# Designing an antibody against ribosomal protein uS15

The target is uS15, a protein of the small ribosomal subunit of Caulobacter vibrioides. The site is a mostly helical surface with an adjoining loop, where charged side chains mingle with alanines and leucines.

Target sequence: MSITLERKAALIAEHARSTGDTGSAEVQVAILSERIANLTEHFKTHKKDNHSRRGLLKLVSQRRRLLDHLKKSDAARYQSLIEKLGLRR

Starting antibody Fv: VH: QVQLVQSGAEVKKPGASVKVSCKASGYTLKRDTSTWVRQAPGQGLEWMGWILGSYGATNYAQRLQGRVTMTTDTSTSTAYMELRSLRSDDTAVYYCARKAQNASYISIFALEPWGQGTLVTVSS VL: DIQMTQSPSSLSASVGDRVTITCRASQSIGRYLNWYQQKPGKAPKLLISAASNLQSGVPSRFSGSGSGTDFTLTISSLQPDDFATYYCQQGLVASITFGQGTKLEIK

Co-folded model of the target and the binder:
């Protein structure tokens, strides 16, 4: 599931590290997390949609790689991000 | 245990400024959005704006542009809202609020908790 | 600018009644709709997030439904503690907007 330009702008506004930041790990993980949530809802009502299932798996893998990289490079940012997004378990 | 405690009521003259504080406890303002909402007597809720604590990005309601400034002091966990060039129709209860934290991580801009409110009365 | 319109503006009902309050958005907001309860002299309290997610501590007689532009808040069996004003709020974008409110009075 794509996200609208309005939602992307809202996520950038909430997660940017500085003015003009559209590409930090924080912004990218937030956008991926919303796309994952949207596809997860879609999957509940379209259980046999293998195209959407493959898309979900790709997004989850992309988010994991970004989070792993952030954790290695800046543990404080990583902890703050997973707490804000409710991803810590 | 997460709490927002606001500064006390104020009485102001037209043309003055007011600065309302909102002290957060039980969480850090770093990376959190502090939101300000006001309510005139007998009226509904009016969003004023928000500030992102980590680098101070703001978004203000268009009708308040030029008159409002929102800031944070992360060392004291306090958010501030200053409204300048006050008018009688700025009489309201001013609330601070936190973006609700939820396990689903979907950004929905729901507000919880709220501060107790600060009455600002503007009268000549 | 996303406008939120509530209906009715006020209503009176008896204890035990089923009460329905509606909220309409000027454009589709998906499920990004929140409901608040506000009692006189108090800050608003978040009741329901994302159209239908009941907040912790909120009685199960409250429920929300809808998506897109049309949303409802339902109180299945009205209690004296439910006297309040109710607000819907779109959470689609950071420049949030509220409905004008619905004042619920108990007969």
């Amino acid at each position: 599931m794509s996200i609208t330009l309005e939602r992307k702008a809202a996520l950038i506004a909430e997660h940017a590290r500085s003015t003009g930041d559209t590409g930090s790990a924080e912004v990218q993980v937030a956008i991926l997390s919303e796309r994952i949530a949207n596809l997860t809802e879609h999957f509940k009502t379209h259980k046999k949609d293998n195209h959407s299932r493959r898309g979900l798996l790709k997004l989850v893998s992309q988010r994991r790689r970004l989070l792993d990289h952030l954790k290695k490079s800046d543990a404080a940012r990583y902890q703050s991000l997973i707490e804000k997004l409710g991803l810590r378990r | 245990q997460v709490q927002l405690v606001q500064s006390g009521a104020e009485v102001k003259k037209p043309g003055a400024s007011v600065k309302v504080s909102c002290k957060a406890s039980g969480y850090t303002l770093k990376r959190d959005t502090s939101t300000w909402v006001r309510q005139a007597p007998g009226q509904g809720l009016e969003w004023m704006g928000w500030i992102l604590g980590s680098y101070g990005a703001t978004n203000y309601a268009q009708r308040l542009q030029g008159r409002v400034t929102m800031t944070t002091d992360t060392s004291t966990s306090t958010a501030y809202m200053e409204l300048r060039s006050l008018r009688s129709d700025d009489t309201a209860v001013y609330y601070c609020a936190r973006k609700a934290q939820n396990a689903s991580y979907i950004s929905i801009f729901a507000l919880e908790p709220w501060g107790q409110g600060t009455l600002v009365t503007v009268s000549s | 600018d996303i406008q939120m319109t509530q209906s009715p503006s006020s209503l009176s009902a008896s204890v035990g009644d089923r009460v329905t309050i509606t909220c309409r958005a000027s454009q589709s907001i998906g499920r990004y709709l929140n409901w608040y309860q506000q009692k006189p002299g108090k800050a608003p309290k978040l009741l329901i997030s994302a159209a239908s997610n009941l907040q912790s501590g909120v009685p199960s007689r409250f429920s929300g439904s809808g998506s897109g532009t049309d949303f409802t808040l339902t109180i299945s069996s009205l209690q004296p503690d439910d006297f309040a004003t109710y607000y819907c709020q779109q959470g689609l974008v950071a420049s949030i907007t509220f409905g004008q409110g619905t004042k619920l009075e108990i007969k």

Numbering runs sequentially along each chain. Antibody residues are marked heavy or light, and the rest belong to the target. All structures here are predicted, and every verdict on binding is computed from them, not measured. Each variant is compared with the template, the best design so far.

## What does tyrosine in place of light Leu92 do?

The variant is a better predicted binder and becomes the template. This CDR-L3 position already packs against Arg7 and makes a backbone hydrogen bond to it. Tyrosine keeps both, adds packing on Glu6 and hydrogen-bonds to Thr4, so a larger ring with a polar tip seems to suit this spot.

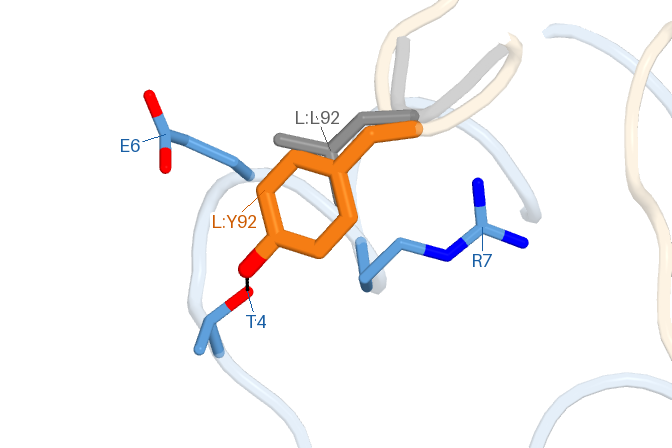
Tyrosine in place of light Leu92 near Thr4, Glu6 and Arg7, with the old side chain gray, the new one orange and target residues blue. Dashes in these pictures mark polar contacts in a single prediction; the text follows the consensus of the predictions, so the two can differ.

## What about lysine in place of heavy Tyr55, with glycine in place of heavy Lys99?

The pair underperforms in silico and is dropped. In the template, heavy Tyr55 in CDR-H2 lies against Arg17 and Ser18, while heavy Lys99 in CDR-H3 forms a salt bridge with Glu14. The variant cannot be placed reliably on the target, so its contacts are unknown and neither mutation can be singled out.

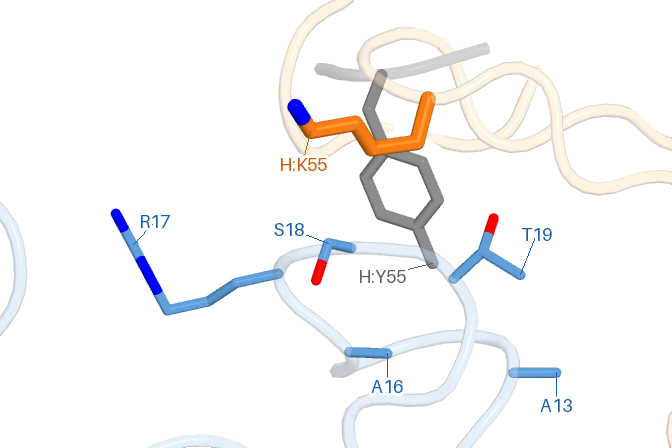
Lysine in place of heavy Tyr55, near Ala16, Arg17 and Ser18.

## How does leucine in place of light Val93 fare?

It scores about level with the template, which stays. Both hydrophobic side chains rest on Glu6 from CDR-L3. Elsewhere, heavy Ile106 gains packing on Ser33 and Leu85 and light Ala94 on Ala10, while heavy Phe109 leaves Ala10 and light Tyr92 leaves Glu6. These shifts may cancel out.

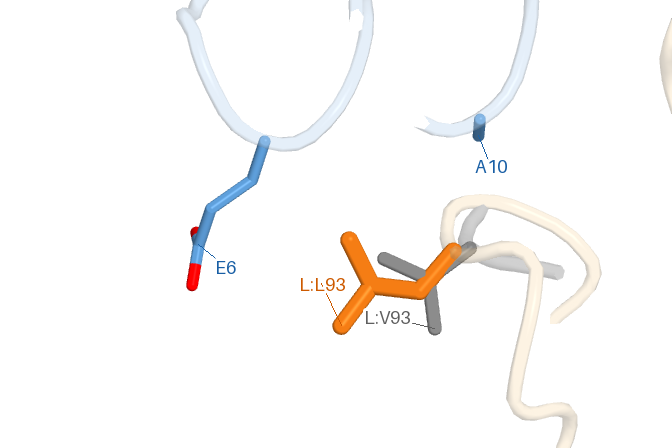
Leucine in place of light Val93, beside Glu6 and Ala10.

## What happens with glutamine in place of light Tyr92?

Binding is predicted to weaken, so tyrosine stays. Glutamine preserves the bond to Thr4 and the contacts with Arg7, but no longer packs on Glu6, which also loses its hydrogen bond to light Gln27. This suggests that the ring's broad surface matters alongside its hydroxyl.

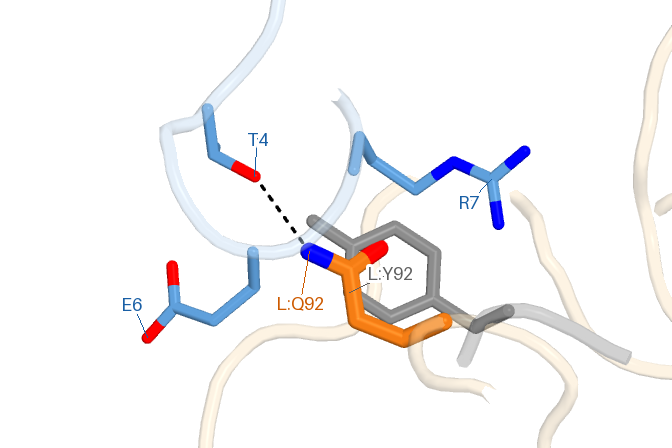
Glutamine in place of light Tyr92, with Thr4, Glu6 and Arg7.

## And tyrosine in place of heavy Ser104?

This variant scores above the template and replaces it. The CDR-H3 serine only grazes Leu85, and the tyrosine finds no consistent partner. Heavy Ile106 gains packing on Ser33 and Leu85, while heavy Arg31 loses its backbone bond to Lys84. The same packing appeared earlier without benefit, so the contacts leave the gain unexplained.

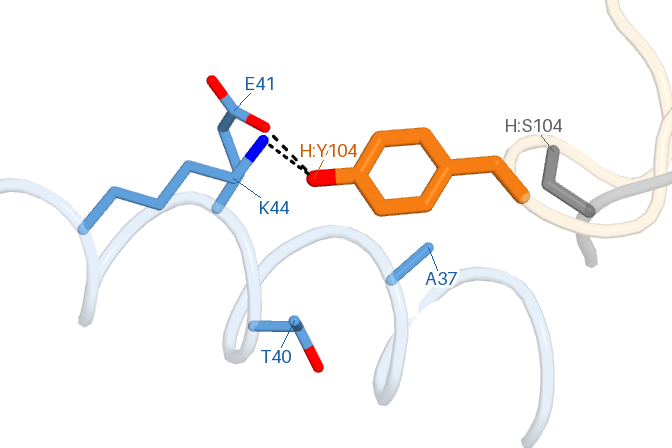
Tyrosine in place of heavy Ser104, near Ala37, Glu41 and Lys44.

## What comes of tyrosine in place of heavy Phe109?

The mutation is expected to reduce affinity and is not kept. Phenylalanine in CDR-H3 packs against Ala10 and Glu14, whereas tyrosine holds no stable contact. The added hydroxyl may fit poorly here, and new contacts from heavy Trp50, heavy Tyr55 and light Tyr32 do not compensate.

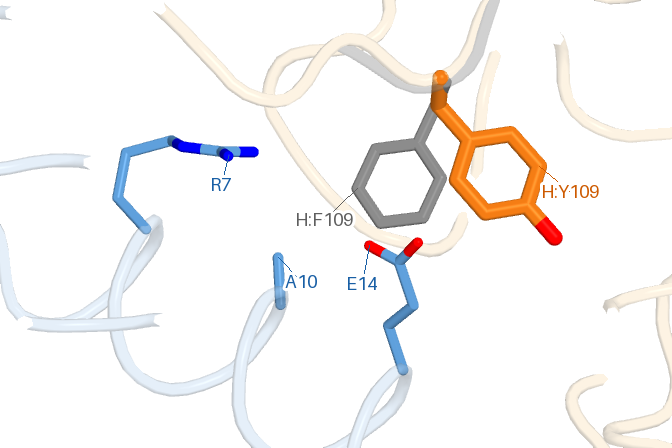
Tyrosine in place of heavy Phe109, near Arg7, Ala10 and Glu14.

## How does aspartate in place of heavy Leu52 compare?

It outperforms the template in silico and is carried forward. This CDR-H2 position trades packing on Ala13 and Glu14 for a salt bridge with Lys84. Heavy Arg31 also pairs with Glu83, heavy Thr33 hydrogen-bonds to Glu14 and heavy Trp50 meets Ala13. Some packing disappears elsewhere, including heavy Phe109 on Ala10, but the charge pairing plausibly outweighs it.

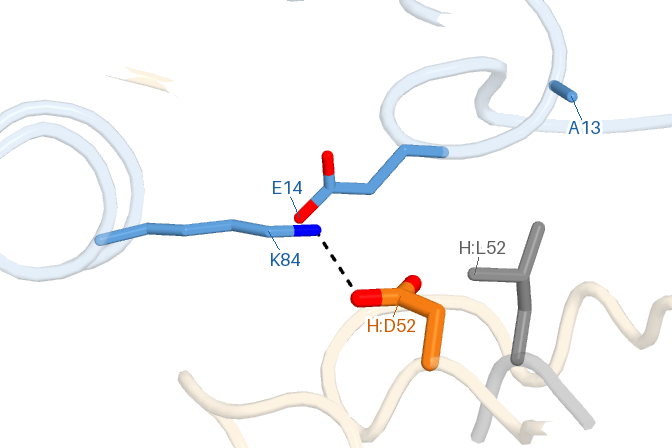
Aspartate in place of heavy Leu52, among Ala13, Glu14 and Lys84.

## What does lysine in place of heavy Tyr55 do alone?

The result is a far poorer predicted binder and is discarded. In the current template, tyrosine packs on Arg17 and Glu26 and hydrogen-bonds to the latter. Lysine touches Ala16 and Arg17 but misses Glu26 despite their opposite charges, and heavy Thr33 loses its bond to Glu14. A positive charge beside Arg17 may add to the cost.

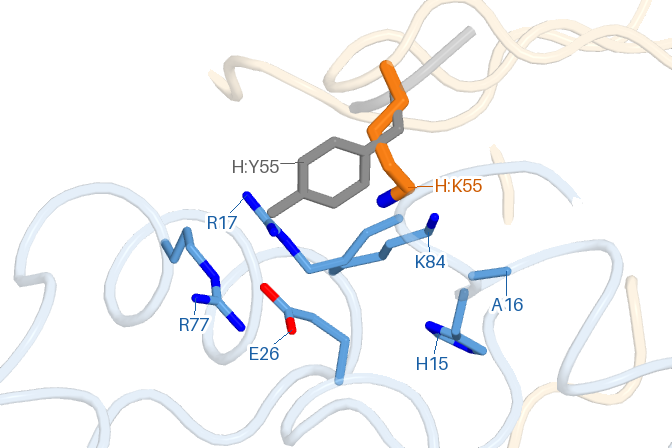
Lysine in place of heavy Tyr55, near Ala16, Arg17 and Glu26.

## What about valine in place of heavy Tyr55?

It scores far below the template and is set aside. Valine merely brushes Ala16 and Arg17, apparently too short to reach Glu26. Since it is uncharged, losing the tyrosine's contacts seems enough to cause a large drop.

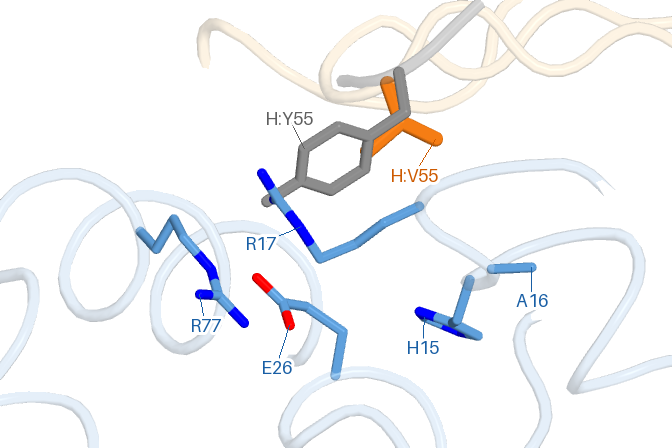
Valine in place of heavy Tyr55, near Ala16, Arg17 and Glu26.

## What follows from asparagine in place of heavy Asp52, with phenylalanine in place of heavy Tyr105?

The variant is predicted to bind much more weakly, and neither mutation is kept. The antibody shifts on the target. Asparagine gives up the Lys84 salt bridge for a hydrogen bond to the Glu14 backbone, and heavy Thr33 loses its own bond to Glu14. In CDR-H3, phenylalanine packs on Ala37, whereas tyrosine only skimmed Glu41. The lost charge is a likely contributor, though the pair does not isolate it.

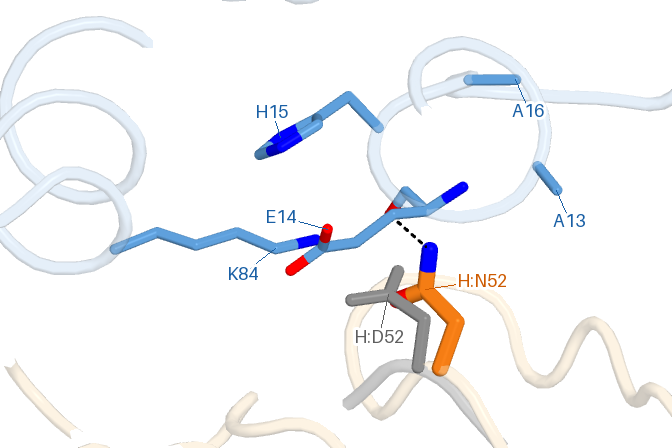
Asparagine in place of heavy Asp52, near Glu14 and Lys84.

## How does aspartate in place of light Ala94 fare?

It underperforms in silico, so alanine remains. The small CDR-L3 side chain hardly reaches Ala10 and Ala13, while aspartate packs on both. Closer contact probably hurts here because a carboxylate sheds water to face methyl groups that cannot balance its charge.

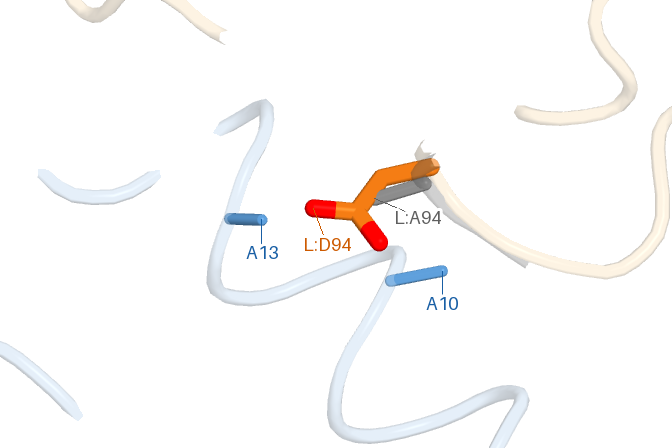
Aspartate in place of light Ala94, facing Ala10 and Ala13.

## And serine in place of heavy Asp52?

Affinity is expected to fall, and aspartate is retained. Serine still reaches Lys84, but with a neutral hydrogen bond instead of a salt bridge. Extra packing by heavy Tyr55 on Ala16 and heavy Lys99 on Glu14 does not make up the difference, which points to the value of the negative charge.

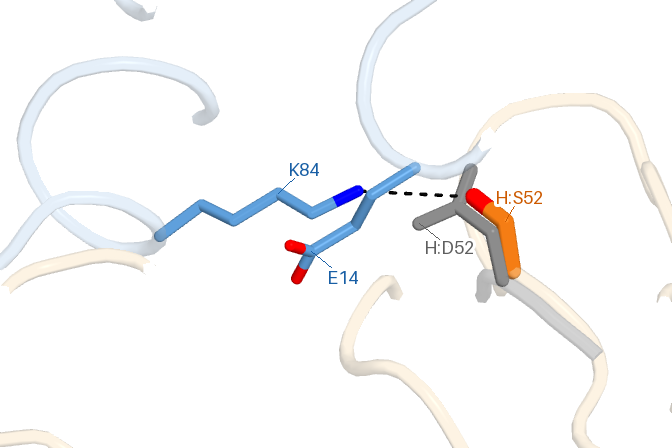
Serine in place of heavy Asp52, with Glu14 and Lys84.

## What happens with phenylalanine in place of heavy Tyr55?

This is a poorer predicted binder and is dropped, though it suffers less than the lysine or valine variants. The ring stays on Arg17, but both contacts with Glu26 go. Heavy Arg31 also loses its salt bridge to Glu83, while heavy Lys99 gains packing on Glu14. Ring and hydroxyl each appear to contribute.

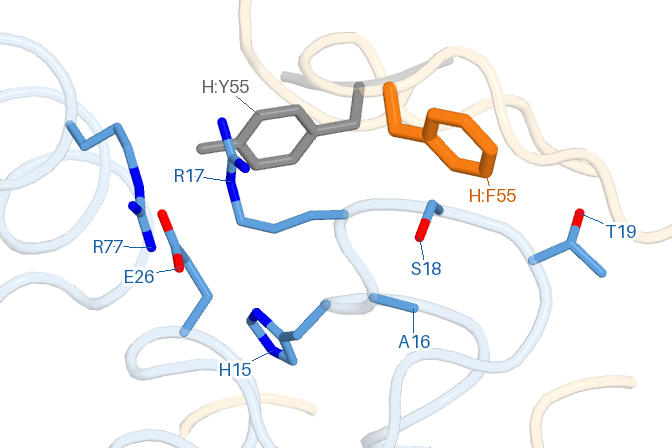
Phenylalanine in place of heavy Tyr55, near Arg17 and Glu26.

## What about lysine in place of heavy Tyr55, with asparagine in place of heavy Tyr104?

The pair scores far below the template, which stands. Lysine touches Arg17 and again misses Glu26, while asparagine, like the tyrosine it replaces, only grazes Ala37. Lysine alone already causes a large predicted loss, so little can be inferred about the asparagine.

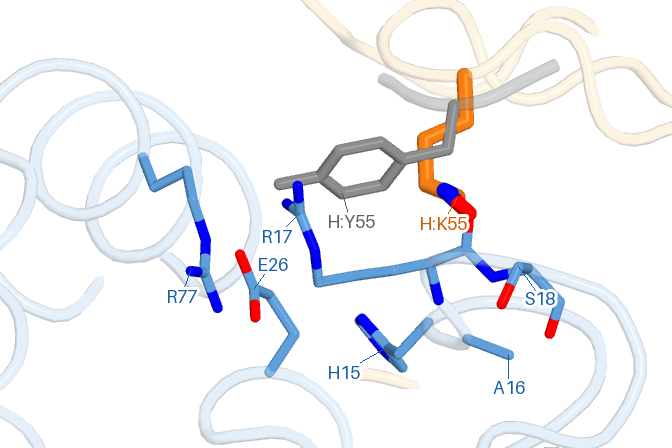
Lysine in place of heavy Tyr55, near Arg17, Ser18 and Glu26.

## What does tryptophan in place of light Tyr32 do?

It is predicted to bind more weakly and is not adopted. Both rings pack on Arg7 and Glu34 from CDR-L1, but only tyrosine hydrogen-bonds to Glu34. Extra aromatic bulk seems a poor substitute for a well-placed hydroxyl.

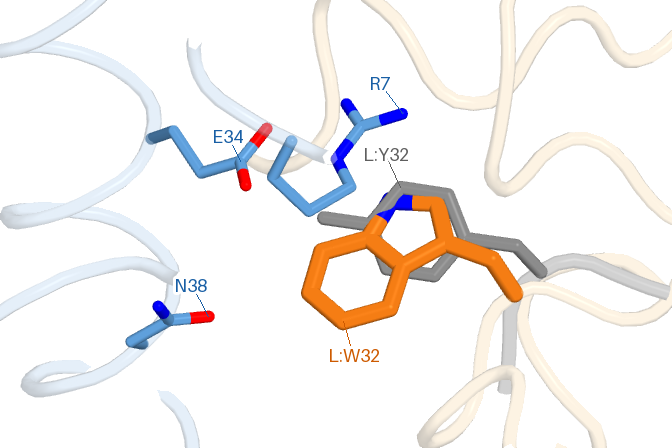
Tryptophan in place of light Tyr32, beside Arg7, Glu34 and Asn38.

## What comes of arginine in place of heavy Ala57, with phenylalanine in place of heavy Ser107?

Together they are expected to enhance affinity, and both enter the template. In CDR-H2, alanine scarcely meets Ala13, whereas the long arginine lies along Ala16 and Ser18 and hydrogen-bonds to Thr19. In CDR-H3, phenylalanine loses serine's bond to Glu14 but keeps the backbone bond to Arg7, and settles against Leu11, Ser33, Glu34, Ala37 and Leu85, a largely nonpolar patch suited to a ring. Heavy Arg31 regains its backbone bond to Lys84. Neither mutation is tested alone, so the credit cannot be divided.

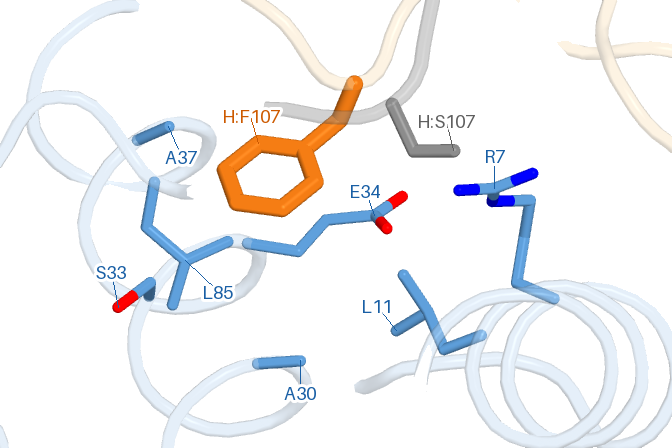
Phenylalanine in place of heavy Ser107, among Leu11, Ser33, Glu34, Ala37 and Leu85.

## How does phenylalanine in place of heavy Tyr104 compare?

Predicted binding is essentially unchanged, and tyrosine stays. In this template it packs on Glu41 and hydrogen-bonds to it. Phenylalanine keeps only the packing, suggesting that this hydroxyl adds little.

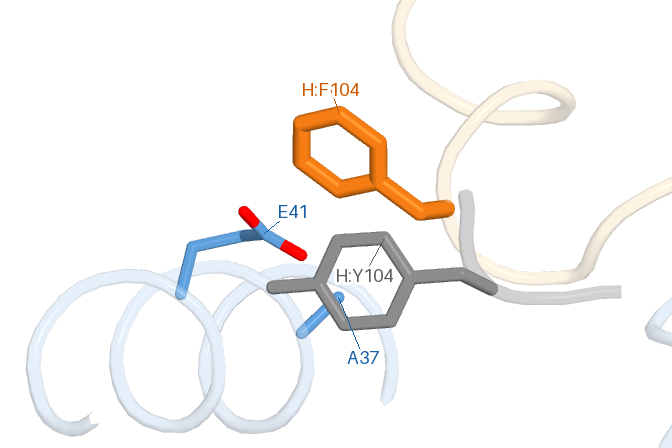
Phenylalanine in place of heavy Tyr104 near Ala37 and Glu41, with the old binder laid onto the new pose.

## And arginine in place of heavy Leu29, with histidine in place of heavy Tyr104?

The variant scores on a par with the template and is not carried forward. In CDR-H1, arginine packs on Glu83, which leucine hardly touched. Histidine makes only glancing contact with Glu41, and heavy Arg31 and heavy Thr33 lose their hydrogen bonds to Lys84. Gains and losses may offset each other.

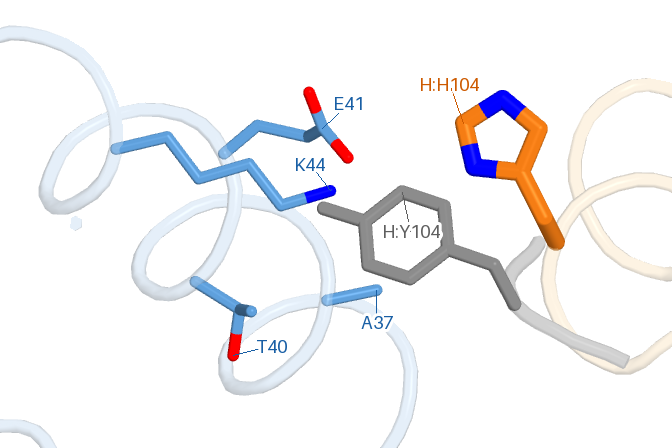
Histidine in place of heavy Tyr104, near Ala37, Glu41 and Lys44.

## What does this target want from a binder?

The best design carries light Tyr92 and heavy Asp52, Arg57, Tyr104 and Phe107. It is a far better predicted binder than the start, with a confidently modelled interface.

Final sequence: VH: QVQLVQSGAEVKKPGASVKVSCKASGYTLKRDTSTWVRQAPGQGLEWMGWIDGSYGRTNYAQRLQGRVTMTTDTSTSTAYMELRSLRSDDTAVYYCARKAQNAYYIFIFALEPWGQGTLVTVSS VL: DIQMTQSPSSLSASVGDRVTITCRASQSIGRYLNWYQQKPGKAPKLLISAASNLQSGVPSRFSGSGSGTDFTLTISSLQPDDFATYYCQQGYVASITFGQGTKLEIK

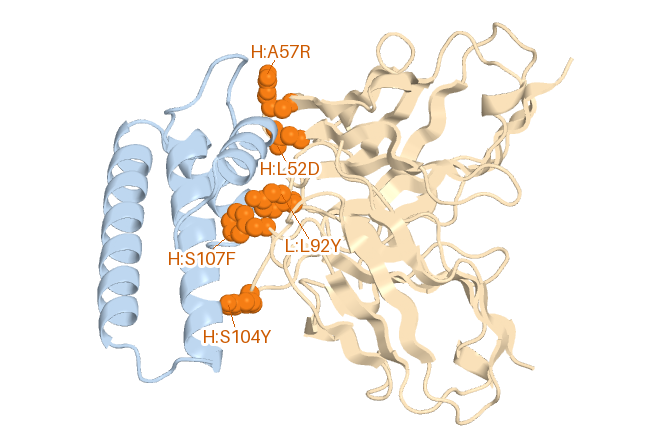
The final complex, with the target pale blue, the binder pale orange and side chains that differ from the start as orange spheres.

The predictions favor tyrosines that both pack and hydrogen-bond: heavy Tyr55 at Arg17 and Glu26, light Tyr32 at Arg7 and Glu34, and light Tyr92 at Thr4, Glu6 and Arg7. They favor a negative charge at heavy 52, opposite Lys84, while heavy Lys99 pairs with Glu14 without having been tested alone. As a pair, they also favor a long polar side chain at heavy 57 reaching Thr19 and a hydrophobic ring at heavy 107 between Leu11 and Leu85.

Heavy 104 and light 93 appear more tolerant. The predictions argue against replacing those key tyrosines, especially heavy Tyr55, and against neutralizing heavy Asp52, adding a hydroxyl to heavy Phe109, or pressing an acid at light 94 against the target's alanines.